The target is a DUF2147 domain-containing protein from Acidisoma, and the sequence used here may be just one domain of it. The site is a patch made mostly of beta strands, where small and hydrophobic residues lie among a few polar ones.

Target sequence: MIGLASAAPLAQAGGTKTEVWSGAYHCAQGATGLTLTLLVQPDGGTVGLFEFYPVSANPAVPTGCFDMAGMMDRNHHLVLAPGAWRRRPDNYVTVGLTGDETAGDHLVGTIQGPGCTTFALTRQTTPTQPSACASVTS

The starting design is a 68-residue helical minibinder: DVKGLPYPVKVALKMFFPGVPDEELEAEIREALKTKKGRKIVEQAREFAKKNFPDYLDAFDEYIKKLA

Computed backbone of the complex, before any changes:
């Protein structure tokens, strides 16, 4: 037993989980692609990255991304408030979201923002590729 | 602790004060409470907290009362 392995056993064993969700949401600009990357702490504290992009049904929307912070509770209810922009298209504002995870593989709910309605995402099980927004040169 | 708030109360307030850094949030809420428009925003945050974090609504109300 080396002391370094014992120094943080609970933090690593029950530590932060990374989740990646992708699908679409709807606001005034129309249907928009969404990839939501979450880091969920053991106590339910959650930080996220809201990345949006065009979809074939709505190719004119720009790409952008911003940070999020909030909570995933024991009943799999998610609340995320928006944070700082990482990549901001002209005249865009950040939005929040609330939703529920169902069946372990769907996250659906409401976008909190002007002209916004719903989102629907599916859990991604493939290895996460770095988002262009997550690797922005700053 | 900067605010002493339960985290869910802070999240509910941040939802309705987008673009405000955490260190400026309390001052922004105090300023909002001075106007009719700002009090309506805080009431929207309260309704959000009631729906999403009902166990923390008393803490939400105590915090706003302290700032008012």

From the binder's first helix, Tyr7 and Val11 rest against the target's Gly70, and Met15 reaches its Ala81, Gly96 and Gln112. Further along the binder, Phe48, Asn52 and Phe53 gather around the target's Val79.

Nothing here was measured in a lab: all structures and binding effects are computational predictions. Each step mutates the best binder so far, the incumbent, and is compared with it.

Is the combination of Tyr7Thr, Met15Ile and Asn52His bad news for binding? Yes, predicted binding suffers badly. In the incumbent, Tyr7 hydrogen-bonds to the backbone of the target's Gly70, Met15 lies over its Ala81 and Gly96, and Asn52 hydrogen-bonds to its His77. With all three replaced, the binder cannot be placed reliably, and no single mutation can take the blame.

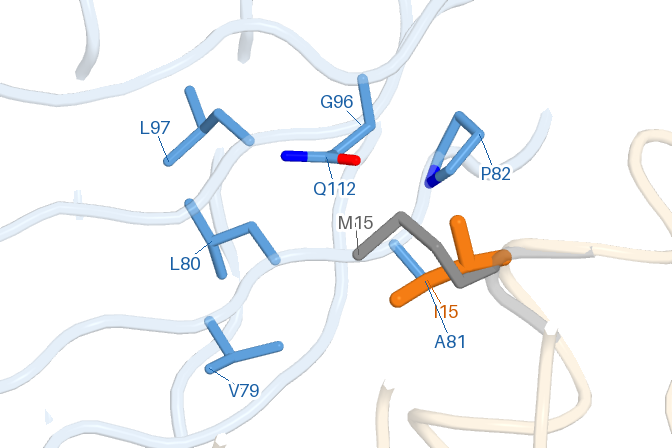
Met15Ile overlaid on the incumbent's pose, with the old side chain gray, the new one orange, and target residues including Ala81, Gly96 and Gln112 blue. Throughout, dashed lines are the polar contacts of just the one model drawn; only those that persist from model to model count as bonds in the text.

Does Phe53Tyr hurt binding? Yes, the predicted loss is large. Phe53 sits in a binder loop and leans on the target's Met71 and Val79, while the tyrosine variant has no dependable binding position. The only addition is a hydroxyl, which may be awkward to accommodate beside two greasy side chains.

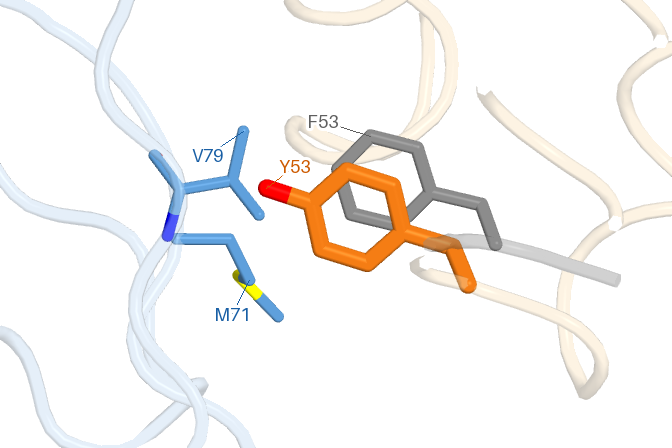
Phe53Tyr beside the target's Met71 and Val79.

Do Pro18Thr, Asn52Leu and Phe53Ile weaken or strengthen the grip? They are predicted to weaken it greatly, leaving the binding mode uncertain. Pro18, in a loop, only grazes the target's Pro82 and Thr94. Leucine cannot reproduce Asn52's hydrogen bond to the target's His77, and isoleucine lacks Phe53's flat ring. Either could matter, but this step cannot separate them.

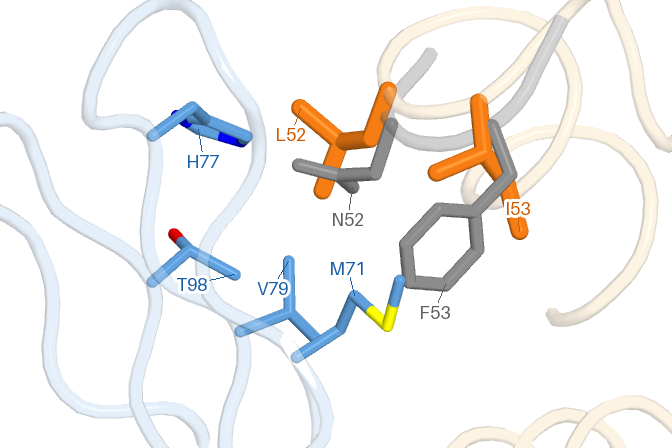
Asn52Leu and Phe53Ile overlaid on the incumbent's pose, near the target's Met71, His77 and Val79.

Is Val11Phe bad news? Yes, very bad news for modelled binding. Val11 sits directly against the target's Gly70, and with phenylalanine no convincing complex forms. Glycine has no side chain, so a helix can approach it closely, and a bulky ring probably prevents that approach.

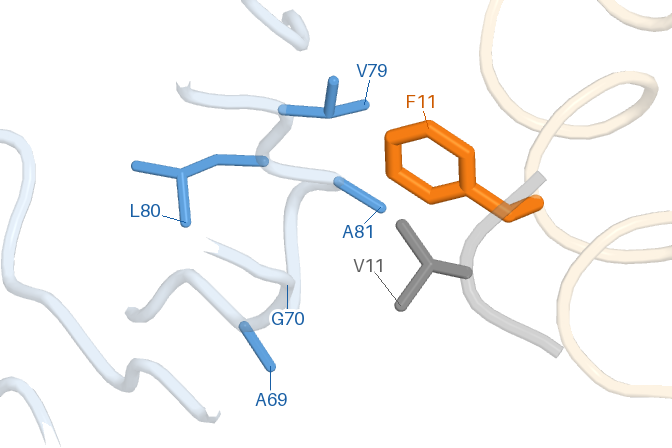
Val11Phe near the target's Ala69, Gly70 and Ala81.

Does Asn52Ser hurt binding? Yes, predicted binding drops sharply. Asn52, in the third helix, both hydrogen-bonds to the target's His77 and touches its Val79, whereas the serine variant finds no reliable placement. Serine is polar too, but it is probably too short to do both jobs.

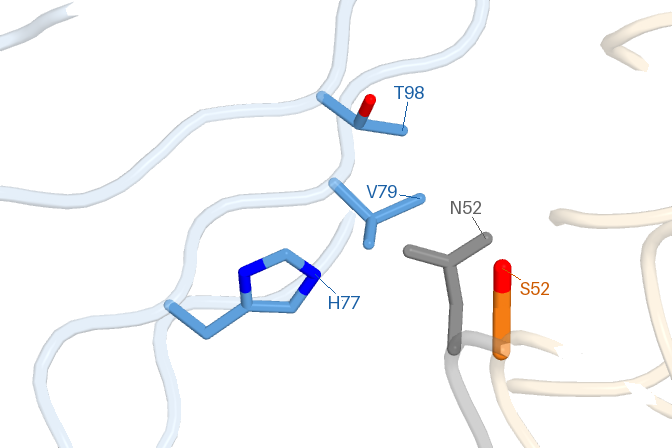
Asn52Ser with the target's His77, Val79 and Thr98.

Does Tyr7Lys loosen or tighten the grip? It tightens the predicted grip, and this variant becomes the incumbent. Tyrosine lies against the target's Gly70 and Met71 and hydrogen-bonds to the Gly70 backbone. Lysine gives up Gly70, keeps Met71, and adds a hydrogen bond to the target's Gln41 and a salt bridge to its Asp43.

Lysine seems suited to this spot because its carbon chain can lie along methionine while its charged tip reaches polar neighbors. Those polar links do not persist in later models, however, so they are a tentative explanation.

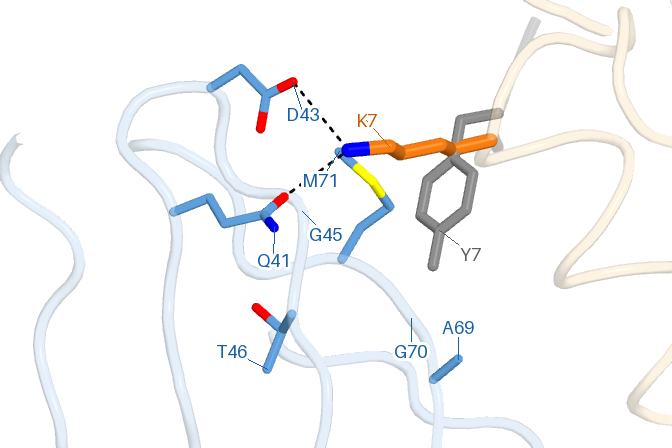
Tyr7Lys among the target's Gln41, Asp43, Gly70 and Met71.

Is Val11Met bad news for binding? Yes, the prediction is far poorer. Valine's snug contact with the target's Gly70 gives way to a complex that cannot be modelled with confidence. Methionine is flexible where phenylalanine is rigid, yet both fare badly, which suggests that size is the problem.

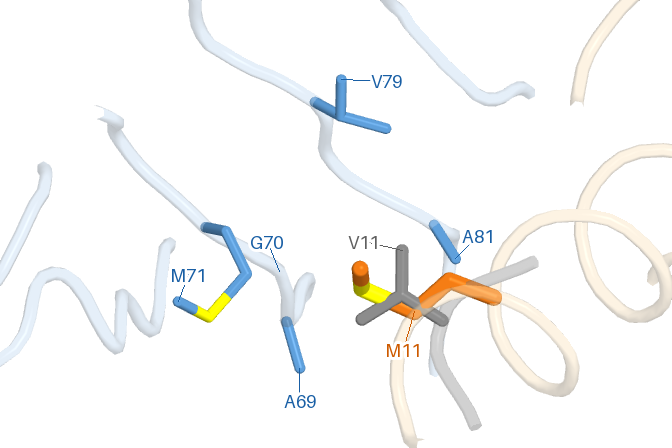
Val11Met near the target's Gly70, Met71 and Val79.

Do Lys36Glu, Lys37Glu and Phe48Leu hurt binding? No, they are predicted to help, and all three carry forward into a new incumbent. All lie in the third helix. Positions 36 and 37 make no lasting contact with the target before or after their charge reversal. Phe48 presses on the target's Val79 and Thr98, while Leu48 only brushes Val79.

Meanwhile, the binder's Met15 gains contact with the target's Leu80. A smaller residue at 48 may let the first helix settle differently, or the new charges may act indirectly. The credit belongs to the set.

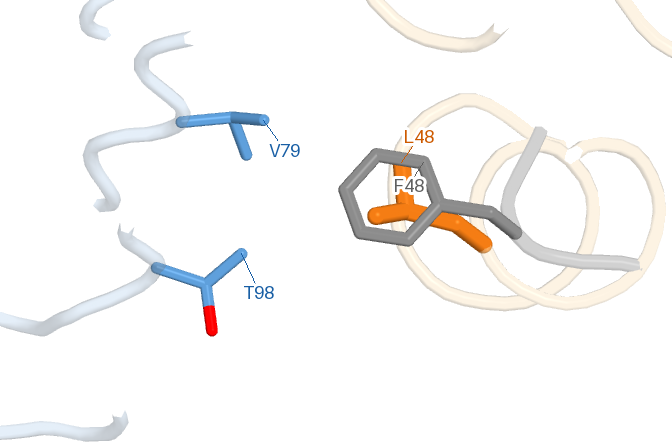
Phe48Leu beside the target's Val79 and Thr98.

Does Met15His weaken or strengthen the grip? It weakens the computed grip severely. Met15 now spans the target's Leu80, Ala81, Gly96 and Gln112, but histidine leaves the binder without a clear placement. A pliable, nonpolar chain can follow this largely nonpolar surface in a way that a rigid, polar ring probably cannot.

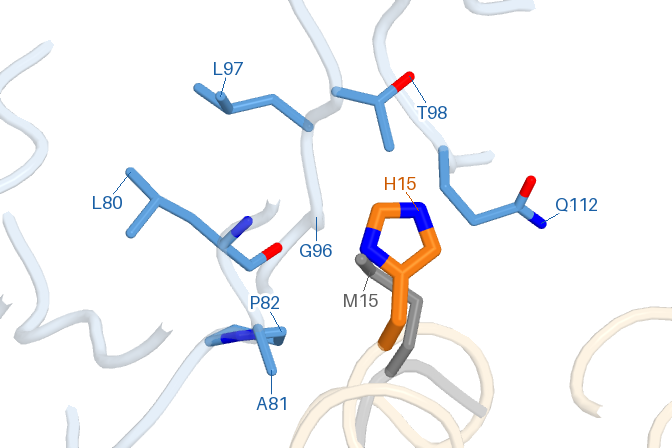
Met15His over the target's Leu80, Ala81, Gly96 and Gln112.

Are Lys14His, Pro18Asp and Gly19His bad news? Yes, predicted binding suffers heavily, and no trustworthy pose emerges. The original residues only skim the target: Lys14 at Ala81 and Pro82, Pro18 at Pro82 and Thr94, and Gly19 at Thr94. Such light contacts hardly explain the loss. Proline and glycine often shape turns, so the loop after the first helix may be disturbed.

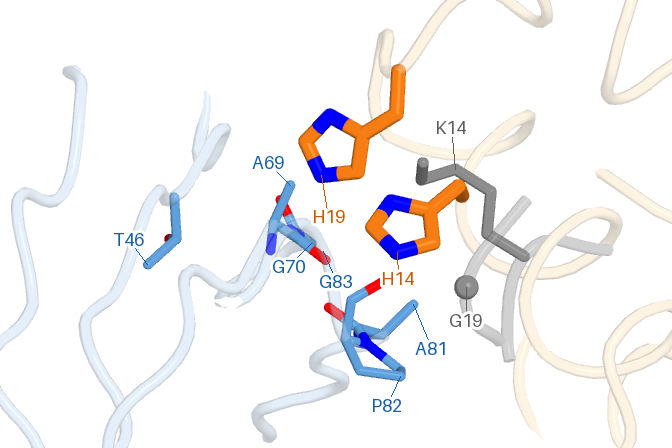
Gly19His and Lys14His overlaid on the incumbent's pose, with target residues including Ala81, Pro82 and Gly83.

Does Phe53Tyr hurt binding when made in the current incumbent? Yes, predicted binding again falls a long way. This time there is a pose to inspect: tyrosine keeps the target's Val79 but loses the Met71 contact that phenylalanine makes. That supports the idea that the hydroxyl keeps the ring from nestling against both.

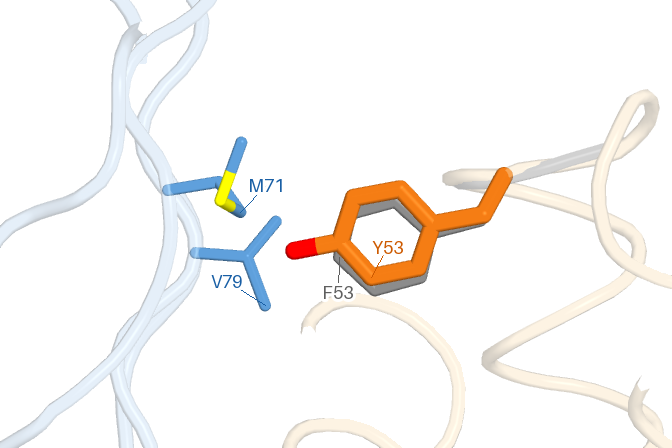
Phe53Tyr in the current incumbent, with the target's Met71 and Val79.

Does Glu28Lys weaken or strengthen the grip? Neither: the predicted grip is essentially unchanged, and the incumbent stays. Position 28 is in the second helix, and neither glutamate nor lysine holds any steady contact with the target. Its charge appears to matter little.

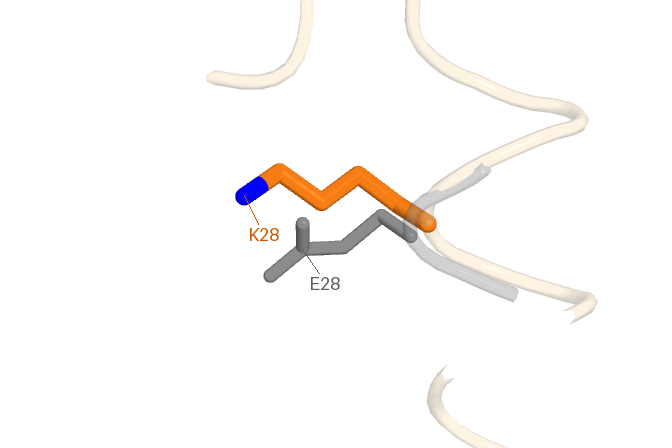
Glu28Lys, with no target residue near enough to be drawn.

Is Gly19Ser bad news for binding? Yes, predicted binding suffers, though less drastically than in the earlier losses. Glycine's faint touch on the target's Thr94 disappears, while the binder's Pro18 settles onto the target's Pro82. The loop seems to shift, perhaps because serine is less comfortable with backbone angles that glycine adopts easily.

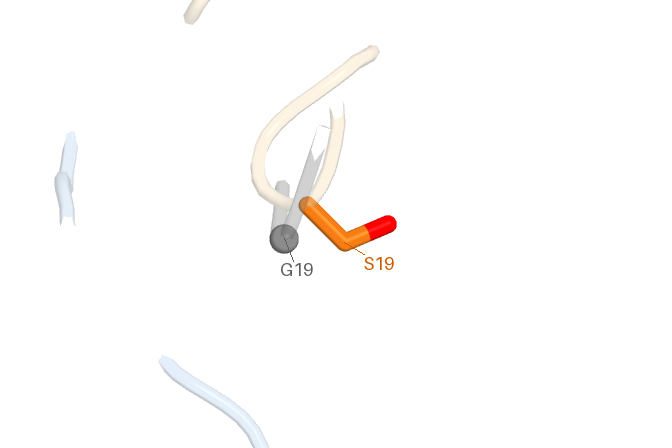
Gly19Ser, with no target residue within drawing range.

Does Asn52Gln hurt binding? Yes, and by a wide predicted margin. Glutamine offers the same amide on a chain one carbon longer, yet asparagine's contacts with the target's His77 and Val79 give way to an uncertain pose. Taken with the serine result, this suggests that reach matters as much as polarity.

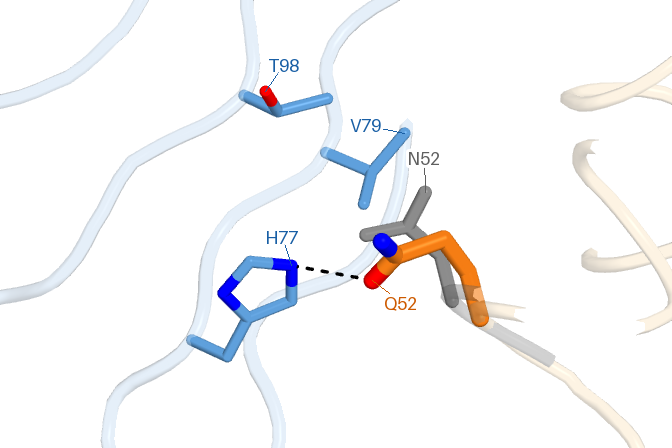
Asn52Gln with the target's His77, Val79 and Thr98.

Does Leu48Ile loosen or tighten the grip? It loosens the modelled grip a great deal. Leucine's light touch on the target's Val79 is exchanged for contact with its Gln112. The binder's Asn52 also presses against the target's His77, while Met15 loses the target's Leu80. Isoleucine branches right next to the backbone, which suits a helix less well and may nudge the interface out of line.

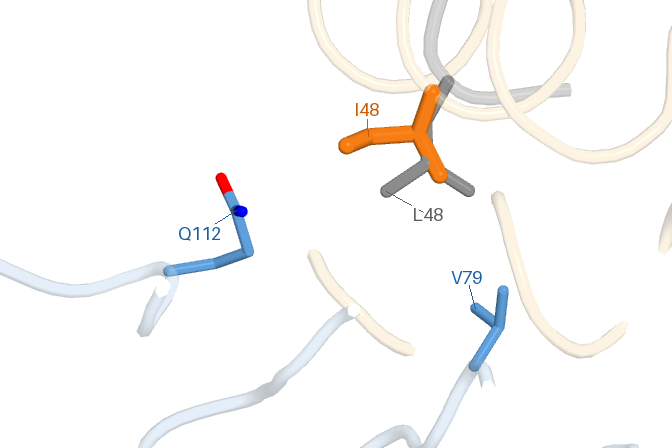
Leu48Ile with the target's Val79 and Gln112.

Is Leu48Val bad news? Yes, predicted binding is far weaker. Where leucine grazes the target's Val79, valine makes no steady contact, and the binder's Met15 loses both Leu80 and Gly96 on the target. Valine shares isoleucine's early branch. Both results suggest that position 48 helps seat Met15, despite hardly touching the target itself.

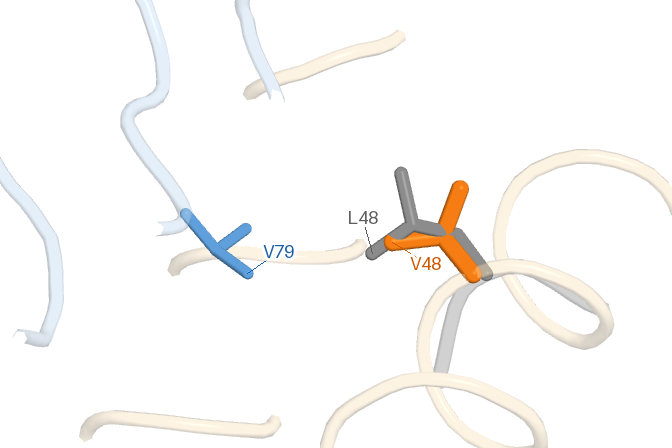
Leu48Val near the target's Val79.

Do Met15Val, Leu48Phe and Phe53Pro hurt binding? Yes, the computed loss is severe, with no reliable placement. Phenylalanine at 48 merely restores the starting residue. Valine at 15 probably cannot stretch from the target's Leu80 to its Gln112, and proline at 53 removes the aromatic ring against its Met71 and Val79. Their individual shares are unknown.

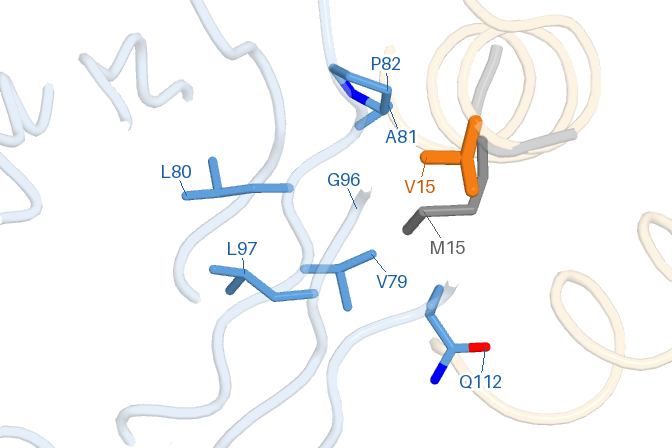
Met15Val overlaid on the incumbent's pose, near the target's Leu80, Ala81, Gly96 and Gln112.

Do Lys7Arg, Lys14Arg and Met15Phe weaken or strengthen the grip? They weaken it greatly in the prediction. Lys7 in the incumbent simply rests on the target's Met71, while Arg7 also touches its Gly45 and forms a salt bridge with its Asp43. Arg14, like lysine, skims the target's Ala81 and Pro82. Phe15 keeps methionine's partners and adds the target's Val79, Leu97 and Thr98.

The contacts look richer, so they do not explain the result. Crowding by the larger side chains is possible, but no mutation is isolated here.

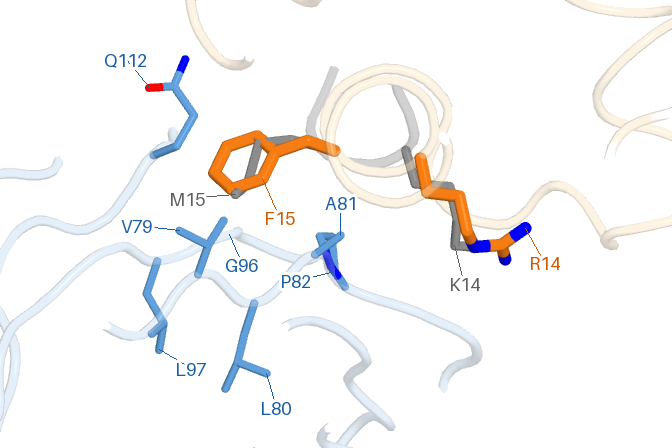
Met15Phe and Lys14Arg with target residues including Leu80, Ala81, Pro82 and Gln112.

Are Lys14Gly, Asn52Pro and Phe53Tyr bad news for binding? Yes, the prediction is much worse and the pose unresolved. Glycine removes Lys14's slight contact with the target's Ala81 and Pro82, and proline cannot supply Asn52's hydrogen bond to its His77. Both also tend to destabilize helices. Tyrosine at 53 is already unfavorable alone, so the damage may have several sources.

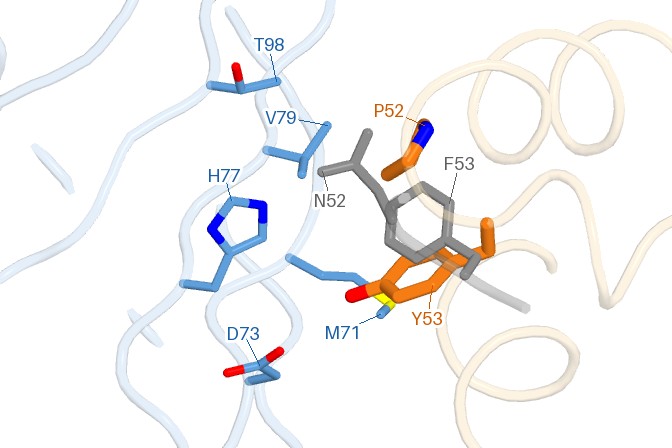
Phe53Tyr and Asn52Pro near the target's Met71, His77 and Val79.

The best design overall is the incumbent carrying Tyr7Lys, Lys36Glu, Lys37Glu and Phe48Leu. It is predicted to bind far better than the starting design, and its interface is modelled with confidence.

Final sequence: DVKGLPKPVKVALKMFFPGVPDEELEAEIREALKTEEGRKIVEQARELAKKNFPDYLDAFDEYIKKLA

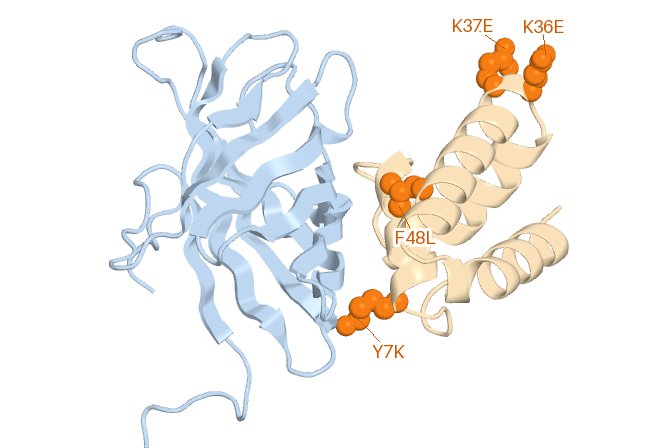
The whole final complex, with the target pale blue, the binder pale orange, and side chains that differ from the start shown as orange spheres.

So what does this target want? The predictions favor an interface carried by binder positions 7, 11, 15, 52 and 53. On the first helix, they favor lysine at 7 along the target's Met71, compact valine at 11 against its Gly70, and flexible methionine at 15 across its Leu80, Ala81, Gly96 and Gln112. Around the target's Val79, they favor asparagine at 52, sized to hydrogen-bond with the target's His77, and phenylalanine at 53, which also reaches its Met71.

In supporting roles, the models prefer glycine to serine at 19, and leucine to isoleucine or valine at 48. Leucine's advantage over phenylalanine is seen only alongside the glutamates at 36 and 37, and position 28 accepts either charge. The predictions argue against extra bulk at 11, a polar ring at 15, a shorter or longer replacement at 52, and a hydroxyl on the ring at 53. Overall, they favor side chains that fit closely, and added contacts alone are no promise of a better design.